The starting design is an antibody Fv set against a bacterial bleomycin resistance protein, with loops from both chains meeting the target. All structures and binding effects described here come from computation, and none has been measured in an experiment.

Target sequence: MAIIPTVKCSAIARSIAFYTEVLDFEVRREWSDKTDPGFAWLIRAGDVLHLSSHSGDGVFGQAVVVEVTGIDALFETFLSRGLKTPASPDSPVHEGPLDQSWGTREFYVDDPDGNTLRFTQR

Starting design: VH: EVQLVQSGAEVKKPGASVKVSCKASGYTLTDYAMHWVRQAPGQGLEWIGYILPKNGITTYRRKFQGRVTMTADTSTSTVYMELSSLRSEDTAVYYCARDDEDTFAFDYWGQGTLVTVSS VL: DVQVTQSPSSLSASVGDRVTITCRSSQSISVGYDTNFLSWYLHKPGKAPQLLIYEASNRASGVPDRFSGSGSGTDFTLTISSLQPEDFATYYCQQRFTKPYTFGQGTKVEIK

The predicted pose of the binder on its target:
């Protein structure tokens, strides 16, 4: 049994492109819309995430934890694919993987709508 | 009719580089990822990586990172794979393969390009 | 990395025989009951590989009805119901569940 997060987006085609081209998600085209308002099924390493541009499906600014291995190499791969990091001294974890005091190594990625994916290595 | 036509066989010395081409016809190159797969003599198929021709984004299997470069020329509908610092174990038939996102599989393959690395 | 292992490595059969090849993954490569990240390919020397089955059980366009696929989770099967002369080849399963994408070691089907 799995819990599937729904992440709100403003432009379904743009969000599908970002998640699939940069972050290693795959899209299930059969169950996904190409136009707004729409819904998409994304899959990464067997885990499902939904995108929705329907007005009633949540709010922007949500966080989702994505558990990974090889986190330093993964971050470099995302950079090579055009991932932008914010130039902000207030969020060094957006600038690359950091060891956290609670025992994980993490980096954060903001999607085009300001939702945050927290890539986490235990 | 979808076709992937690859460049001809190559013979190289250890330490050299090889660049294999894959010309696509019968579809719009930028609509699909292009993968590369190789088969060494007596061995099975080994995935190397892929390129997204529309924007040049690549992903390589870790063992090839630093030695492989994939590029696309959308004006000629051609993708390229260059493998550098060749070793004898790189002797293989190299295939390009189109990624069909509707099936999560490679639906069309090139005919293969034999690359032989010998001293 | 997810490994897929085929069995047997080779087999001998006659035209008309039913042939069964198995593919086992090192972890589940299914999402729900509907999405199986497993494909089957046929490969003859000197030819391009050919997609036979996608998502474990769906025949690719132009693939004859004698080819069928089944399974989910970790265990998958390719069946050829009545082997034809053109079916003598090497068969590969492939997982696309997670990168790096990996192929089974192959099953060579030879004429008896």
């Amino acid at each position: 049994m799995a819990i599937i997060p729904t992440v709100k987006c403003s432009a379904i085609a743009r969000s599908i492109a970002f998640y699939t081209e940069v972050l290693d998600f795959e899209v299930r085209r059969e169950w996904s819309d190409k136009t707004d308002p729409g819904f998409a099924w994304l899959i990464r390493a067997g885990d499902v995430l939904h995108l929705s541009s329907h007005s009633g499906d949540g709010v922007f600014g949500q966080a989702v934890v994505v558990e990974v291995t090889g986190i330093d190499a993964l971050f470099e791969t995302f950079l090579s694919r055009g991932l932008k990091t914010p130039a902000s001294p207030d969020s060094p974890v957006h600038e690359g993987p950091l060891d956290q005091s609670w025992g994980t190594r993490e980096f954060y990625v903001d999607d085009p709508d300001g939702n945050t994916l927290r890539f986490t290595q235990r | 009719e979808v076709q992937l036509v690859q460049s001809g066989a190559e013979v190289k010395k250890p330490g050299a580089s090889v660049k294999v081409s894959c010309k696509a016809s019968g579809y719009t190159l930028t609509d699909y990822a292009m993968h590369w797969v190789r088969q060494a003599p007596g061995q099975g198929l080994e995935w190397i990586g892929y390129i997204l021709p529309k924007n040049g984004i690549t992903t390589y299997r870790r063992k090839f990172q630093g030695r492989v470069t994939m590029t696309a020329d959308t004006s000629t509908s051609t993708v390229y794979m260059e493998l550098s610092s060749l070793r004898s174990e790189d002797t293989a038939v190299y295939y390009c393969a189109r990624d069909d996102e509707d099936t999560f599989a490679f639906d069309y393959w090139g005919q293969g390009t034999l690359v032989t690395v010998s001293s | 990395d997810v490994q897929v292992t085929q069995s047997p490595s080779s087999l001998s059969a006659s035209v008309g025989d039913r042939v069964t090849i198995t593919c086992r993954s090192s972890q589940s490569i299914s999402v729900g009951y509907d999405t199986n990240f497993l494909s089957w390919y046929l490969h003859k020397p000197g030819k391009a590989p050919q997609l036979l089955i996608y998502e474990a059980s769906n025949r690719a366009s132009g693939v004859p009805d004698r080819f069928s696929g089944s399974g989910s989770g970790t265990d998958f099967t390719l069946t050829i119901s009545s082997l034809q002369p053109e079916d003598f080849a090497t068969y590969y399963c492939q997982q696309r569940f997670t990168k790096p994408y990996t192929f089974g070691q192959g099953t060579k089907v030879e004429i008896k």

Binder residues carry the prefix H: or L: for the heavy or light chain, and target residues have none. Numbering runs sequentially along each chain.

CDR-H2 lies against helical residues, with H:L52, H:K54 and H:N55 around E21, and H:I57 and H:T59 on R81. CDR-H3 covers V27 to R29, while L:E55 of CDR-L2 forms a salt bridge with R28. CDR-L1 rests on W31, I43 and G46. CDR-L3 covers A45 and G46 and makes polar contacts with the acidic D24 and E26. This design is the first baseline.

## Variant 1: H:D102A

H:D102A removes the carboxylate from a CDR-H3 aspartate that only grazes R29. Predicted binding is far weaker, and the baseline stays.

The variant has no reliable pose, so its contacts cannot be read. The faint original contact does not explain so large a loss, although the negative charge may help attract the arginine or shape the loop.

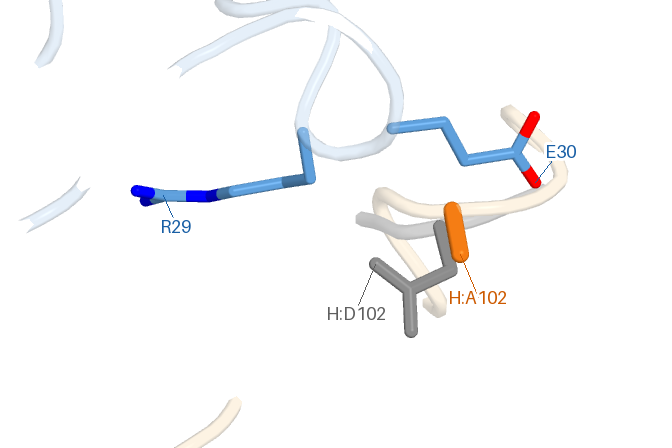
H:D102A beside R29 and E30, with the old side chain in gray, the new one in orange and target residues in blue. In every panel, a dashed line is a polar contact in that particular model; the text counts only contacts that most of the models share.

## Variant 2: H:E101R and L:V31E

H:E101R reverses the charge of a glutamate that lies against R29 in a salt bridge, and L:V31E replaces a valine resting on G46 with an acid. The modelled interaction gets much weaker, and neither mutation is kept.

No dependable placement emerges. An arginine facing R29 would plausibly be repelled, and a glutamate at G46 might lose water without gaining a partner, but the two effects cannot be separated.

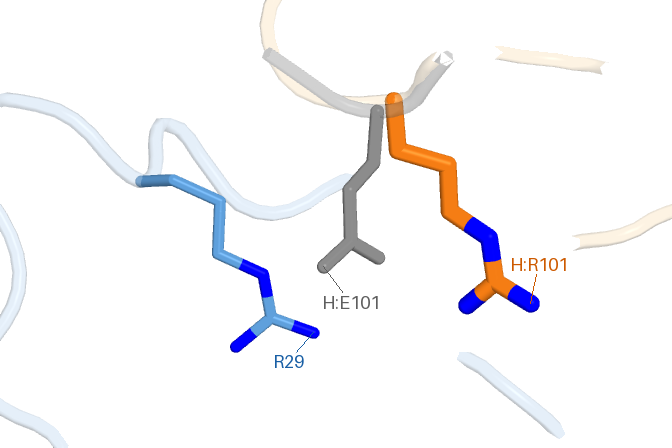
H:E101R near R29, with the variant laid onto the baseline pose.

## Variant 3: H:I57L and L:T35F

H:I57L moves the branch point of a side chain packed against R81. L:T35F puts an aromatic ring in place of a threonine at the fringe of R28, W31 and I43. Together they make predicted binding far weaker, so both are dropped.

The complex is too uncertain to inspect. Leucine may fit R81 poorly, phenylalanine may crowd its neighbors, or both.

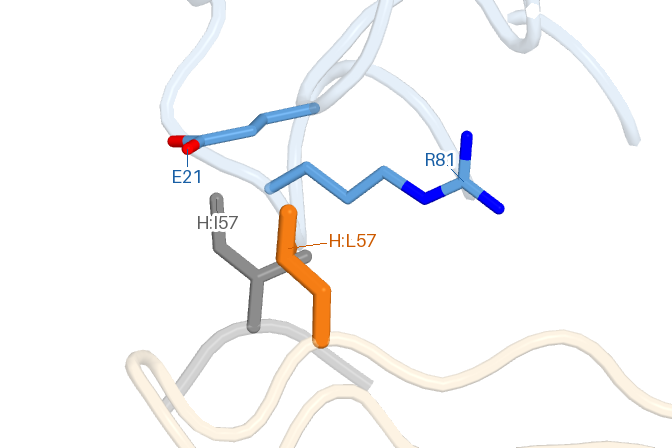
H:I57L with E21 and R81 of the target.

## Variant 4: L:F97L

In CDR-L3, L:F97L exchanges the phenylalanine lying on A45 and G46 for leucine. Predicted binding is much stronger, and this variant becomes the baseline.

Leucine touches the same residues, so the contacts alone do not account for the gain. Alanine and glycine offer a surface close to the backbone, and a smaller aliphatic group probably settles against it more easily than a rigid ring.

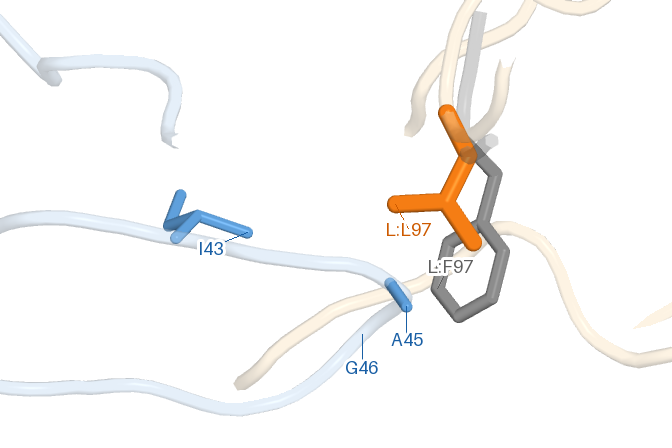
L:F97L alongside I43, A45 and G46.

## Variant 5: H:F104N and L:D34T

H:F104N substitutes a small amide for the ring that leans on R28, while L:D34T replaces an aspartate lying against W31. The result is a far weaker modelled interaction, and the baseline is retained.

The binder cannot be placed with confidence. Aromatic rings pack well against arginine, so losing that surface is a plausible cause, though the change beside W31 may contribute as well.

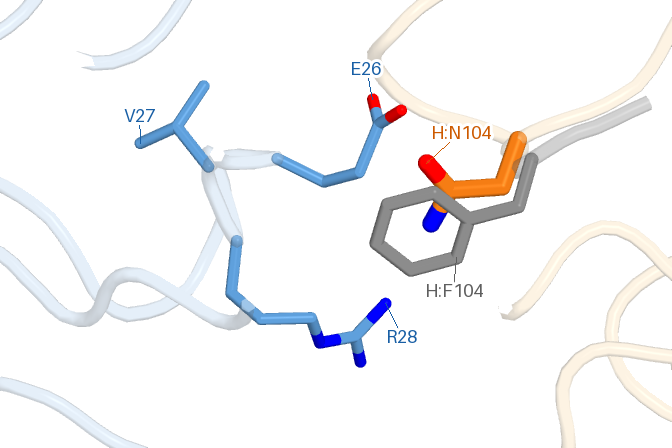
H:F104N next to E26, V27 and R28.

## Variant 6: L:G32V and L:Y33D

Both mutations fall in CDR-L1. L:G32V adds a side chain where glycine has no consistent target contact, and L:Y33D replaces a tyrosine that merely brushes M1. The modelled interaction gets stronger, and both join L:F97L in the baseline.

L:V32 now packs against A2 and V48, and its backbone hydrogen-bonds to that of G46. L:D33 meets W31, W41 and V48 and forms a hydrogen bond with W41, whose indole NH suits a carboxylate. L:D34 gives up its contact with W31. The loop appears to reseat more closely on the target, although neither mutation can be credited alone.

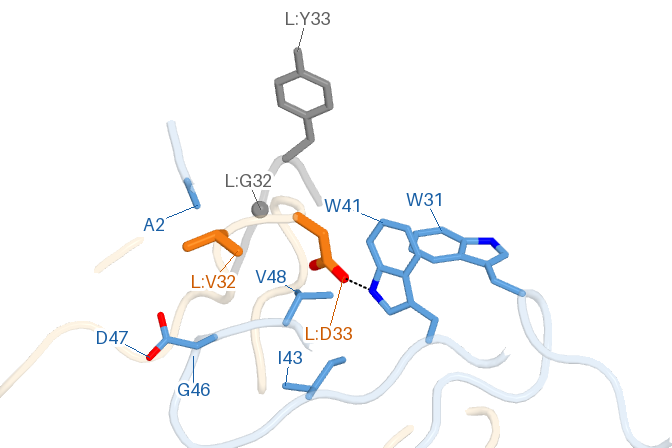
L:G32V and L:Y33D among A2, W31, W41, G46 and V48, with the previous binder laid onto the new pose.

## Variant 7: L:Y101P

L:Y101P puts proline in place of the CDR-L3 tyrosine that hydrogen-bonds to E26. Predicted binding is weaker, and tyrosine stays.

Proline makes no lasting contact with the target. It has no donor to offer the carboxylate, which likely explains the loss, and its ring may also constrain the loop.

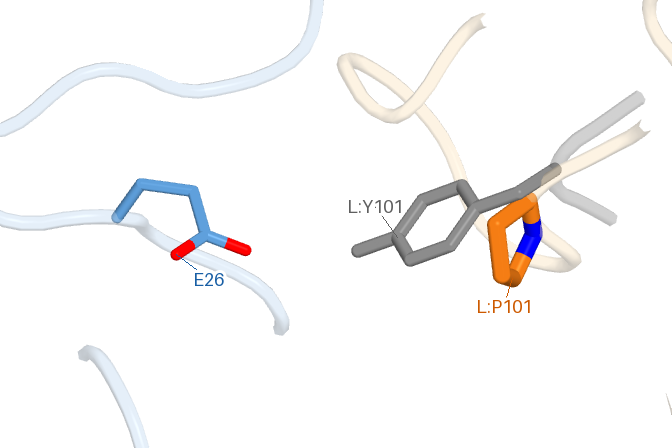
L:Y101P and the target's E26.

## Variant 8: H:I57R

H:I57R introduces a long, positively charged side chain where isoleucine lies against R81. The modelled interaction becomes far weaker, and the mutation is set aside.

There is no trustworthy pose to examine. Repulsion from R81 is one possibility, and the loss of compact nonpolar packing is another.

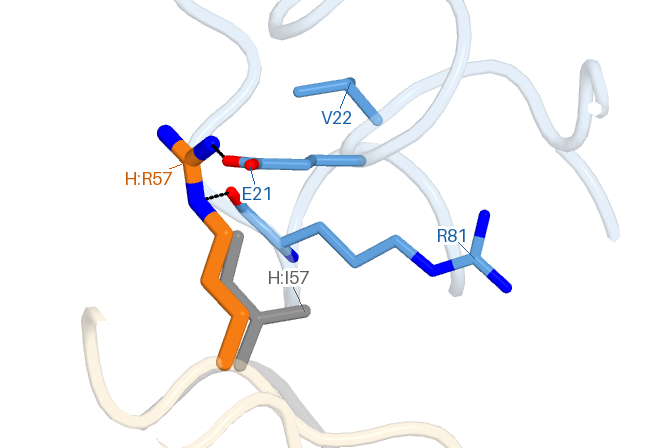
H:I57R in the vicinity of E21, V22 and R81.

## Variant 9: H:I57E

H:I57E places a negative charge at the same contact with R81. Predicted binding is much weaker than for the baseline, which keeps its isoleucine.

Again the placement is uncertain. Since both charges fare badly, repulsion from R81 cannot be the whole explanation. The position more likely needs isoleucine's nonpolar shape, a reading compatible with the leucine variant, though that one carries a second mutation.

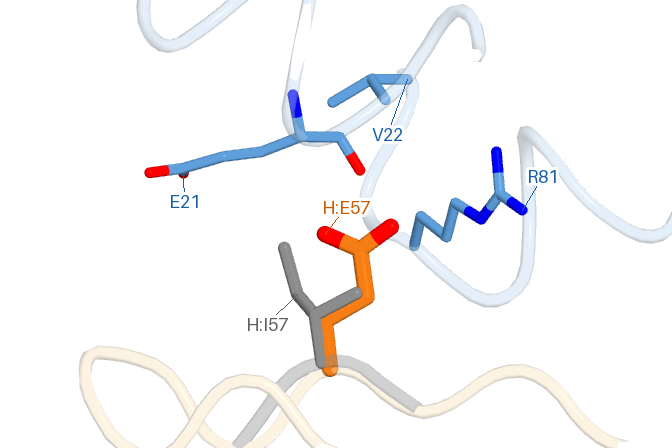
H:I57E near E21, V22 and R81, with the variant laid onto the baseline pose.

## Variant 10: H:T58K

H:T58K changes the neighboring threonine, which has only a glancing contact with R81, to lysine. Predicted binding is essentially unchanged, and the mutation is not carried forward.

Lysine just skims S80 and R81. It probably points toward solvent, where extra length and charge matter little.

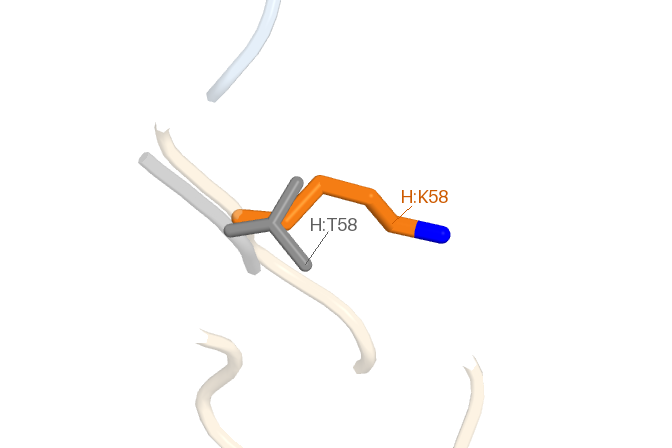
H:T58K, with no target residue close enough to be drawn.

## Variant 11: L:Y101R

L:Y101R replaces the tyrosine hydrogen-bonded to E26 with arginine. The modelled interaction holds about level, so the baseline keeps tyrosine.

Arginine forms a salt bridge with E26. Taken with the proline result, this suggests that the position needs a donor able to reach the carboxylate. The added charge brings no evident benefit, perhaps because L:R96 already pairs with E26.

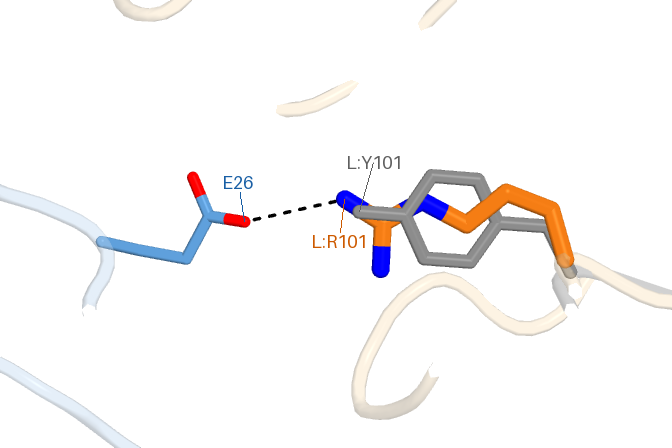
L:Y101R facing E26.

## Variant 12: L:S30T

L:S30T adds a methyl group to a CDR-L1 serine that scarcely reaches G46. Predicted binding is stronger, and threonine enters the baseline.

Its own contact with G46 remains marginal. Elsewhere, L:V32 gains packing against D47 and L:L97 loses its contact with G46. The benefit may therefore be indirect, with the β-branched threonine favoring a loop conformation that fits the target more closely.

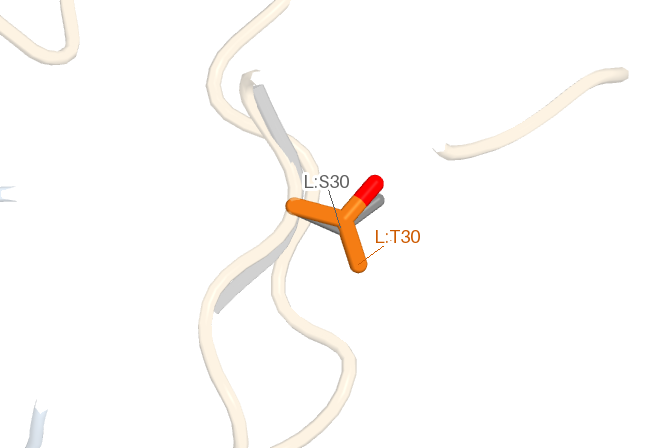
L:S30T, with no target residue near enough to appear.

## Variant 13: H:D102Q and L:D33Y

H:D102Q neutralizes an aspartate that, in the current baseline, forms a salt bridge with R29. L:D33Y restores tyrosine where aspartate hydrogen-bonds to W41 and packs against W41 and V48. The modelled interaction gets far weaker, and both aspartates stay.

Glutamine still touches R29, but without the charge pairing. Tyrosine lies on W31 and W41 with no hydrogen bond, and L:V32 loses A2, D47 and its backbone bond to G46. The bulky ring may displace CDR-L1, while the lost charge echoes H:D102A, but their shares are unresolved.

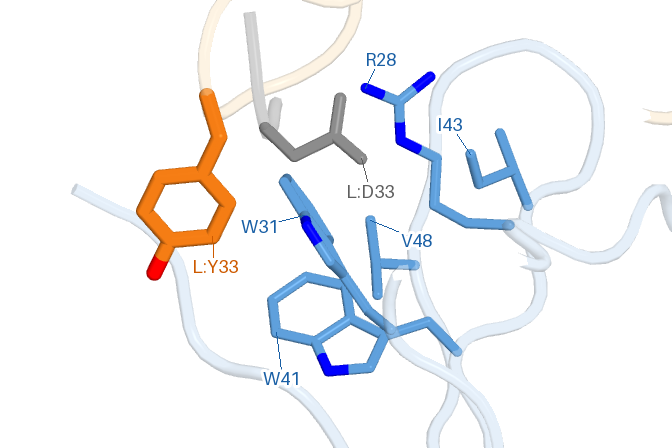
L:D33Y with R28, W31, W41, I43 and V48.

## Variant 14: L:L97A

L:L97A trims the leucine resting on A45 to a methyl group. Predicted binding comes out weaker, and leucine is retained.

Alanine hardly reaches A45, and L:F37 loses its packing against E26. The series at this position suggests a preferred size, with phenylalanine too bulky or rigid and alanine too short.

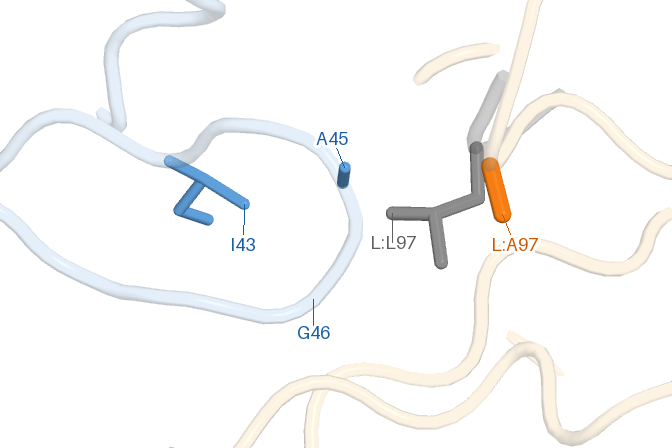
L:L97A beside I43, A45 and G46.

## The resulting design

The best design overall is variant 12, which carries L:S30T, L:G32V, L:Y33D and L:F97L with an unchanged heavy chain. Its predicted binding is far stronger than that of the starting design, and its interface is modelled with confidence.

Final design: VH: EVQLVQSGAEVKKPGASVKVSCKASGYTLTDYAMHWVRQAPGQGLEWIGYILPKNGITTYRRKFQGRVTMTADTSTSTVYMELSSLRSEDTAVYYCARDDEDTFAFDYWGQGTLVTVSS VL: DVQVTQSPSSLSASVGDRVTITCRSSQSITVVDDTNFLSWYLHKPGKAPQLLIYEASNRASGVPDRFSGSGSGTDFTLTISSLQPEDFATYYCQQRLTKPYTFGQGTKVEIK

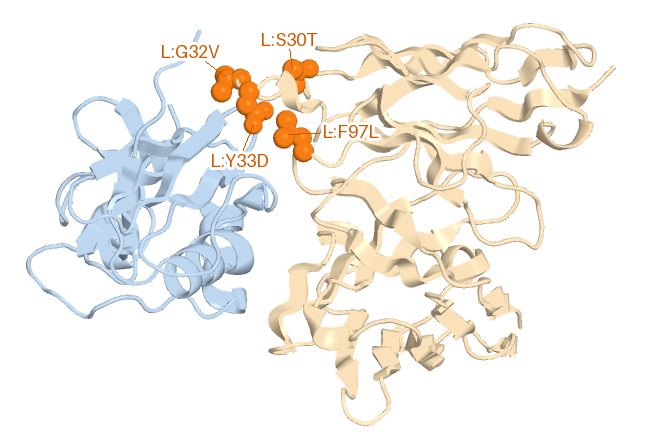
The whole final complex, with the target in pale blue, the binder in pale orange and side chains that differ from the start as orange spheres.

## What the target wants

Along the stretch from W41 to V48, the predictions favor side chains of modest size. Leucine at L:97 covers A45 and does better than either phenylalanine or alanine. L:V32 and L:D33, favored as a pair, combine packing on V48 with hydrogen bonds to the G46 backbone and W41, and L:T30 seems to support them indirectly.

Around the charged residues, the predictions favor complementary partners. In the final model, H:D100 and H:D102 pair with R29, while H:E101 packs against it. R28 takes the acid L:E55 and the ring of H:F104. H:K54, L:K99 and L:R96 pair with E21, D24 and E26 respectively, and either tyrosine or arginine serves as a donor to E26 at L:101. Against R81, however, the preference at H:57 is for nonpolar isoleucine.

The predictions argue against either charge at H:57, removal of the acid at H:102 and proline at L:101. They also disfavor arginine at H:101, asparagine at H:104, glutamate at L:31 and bulky rings at L:33 or L:35, though this evidence comes only from paired mutations.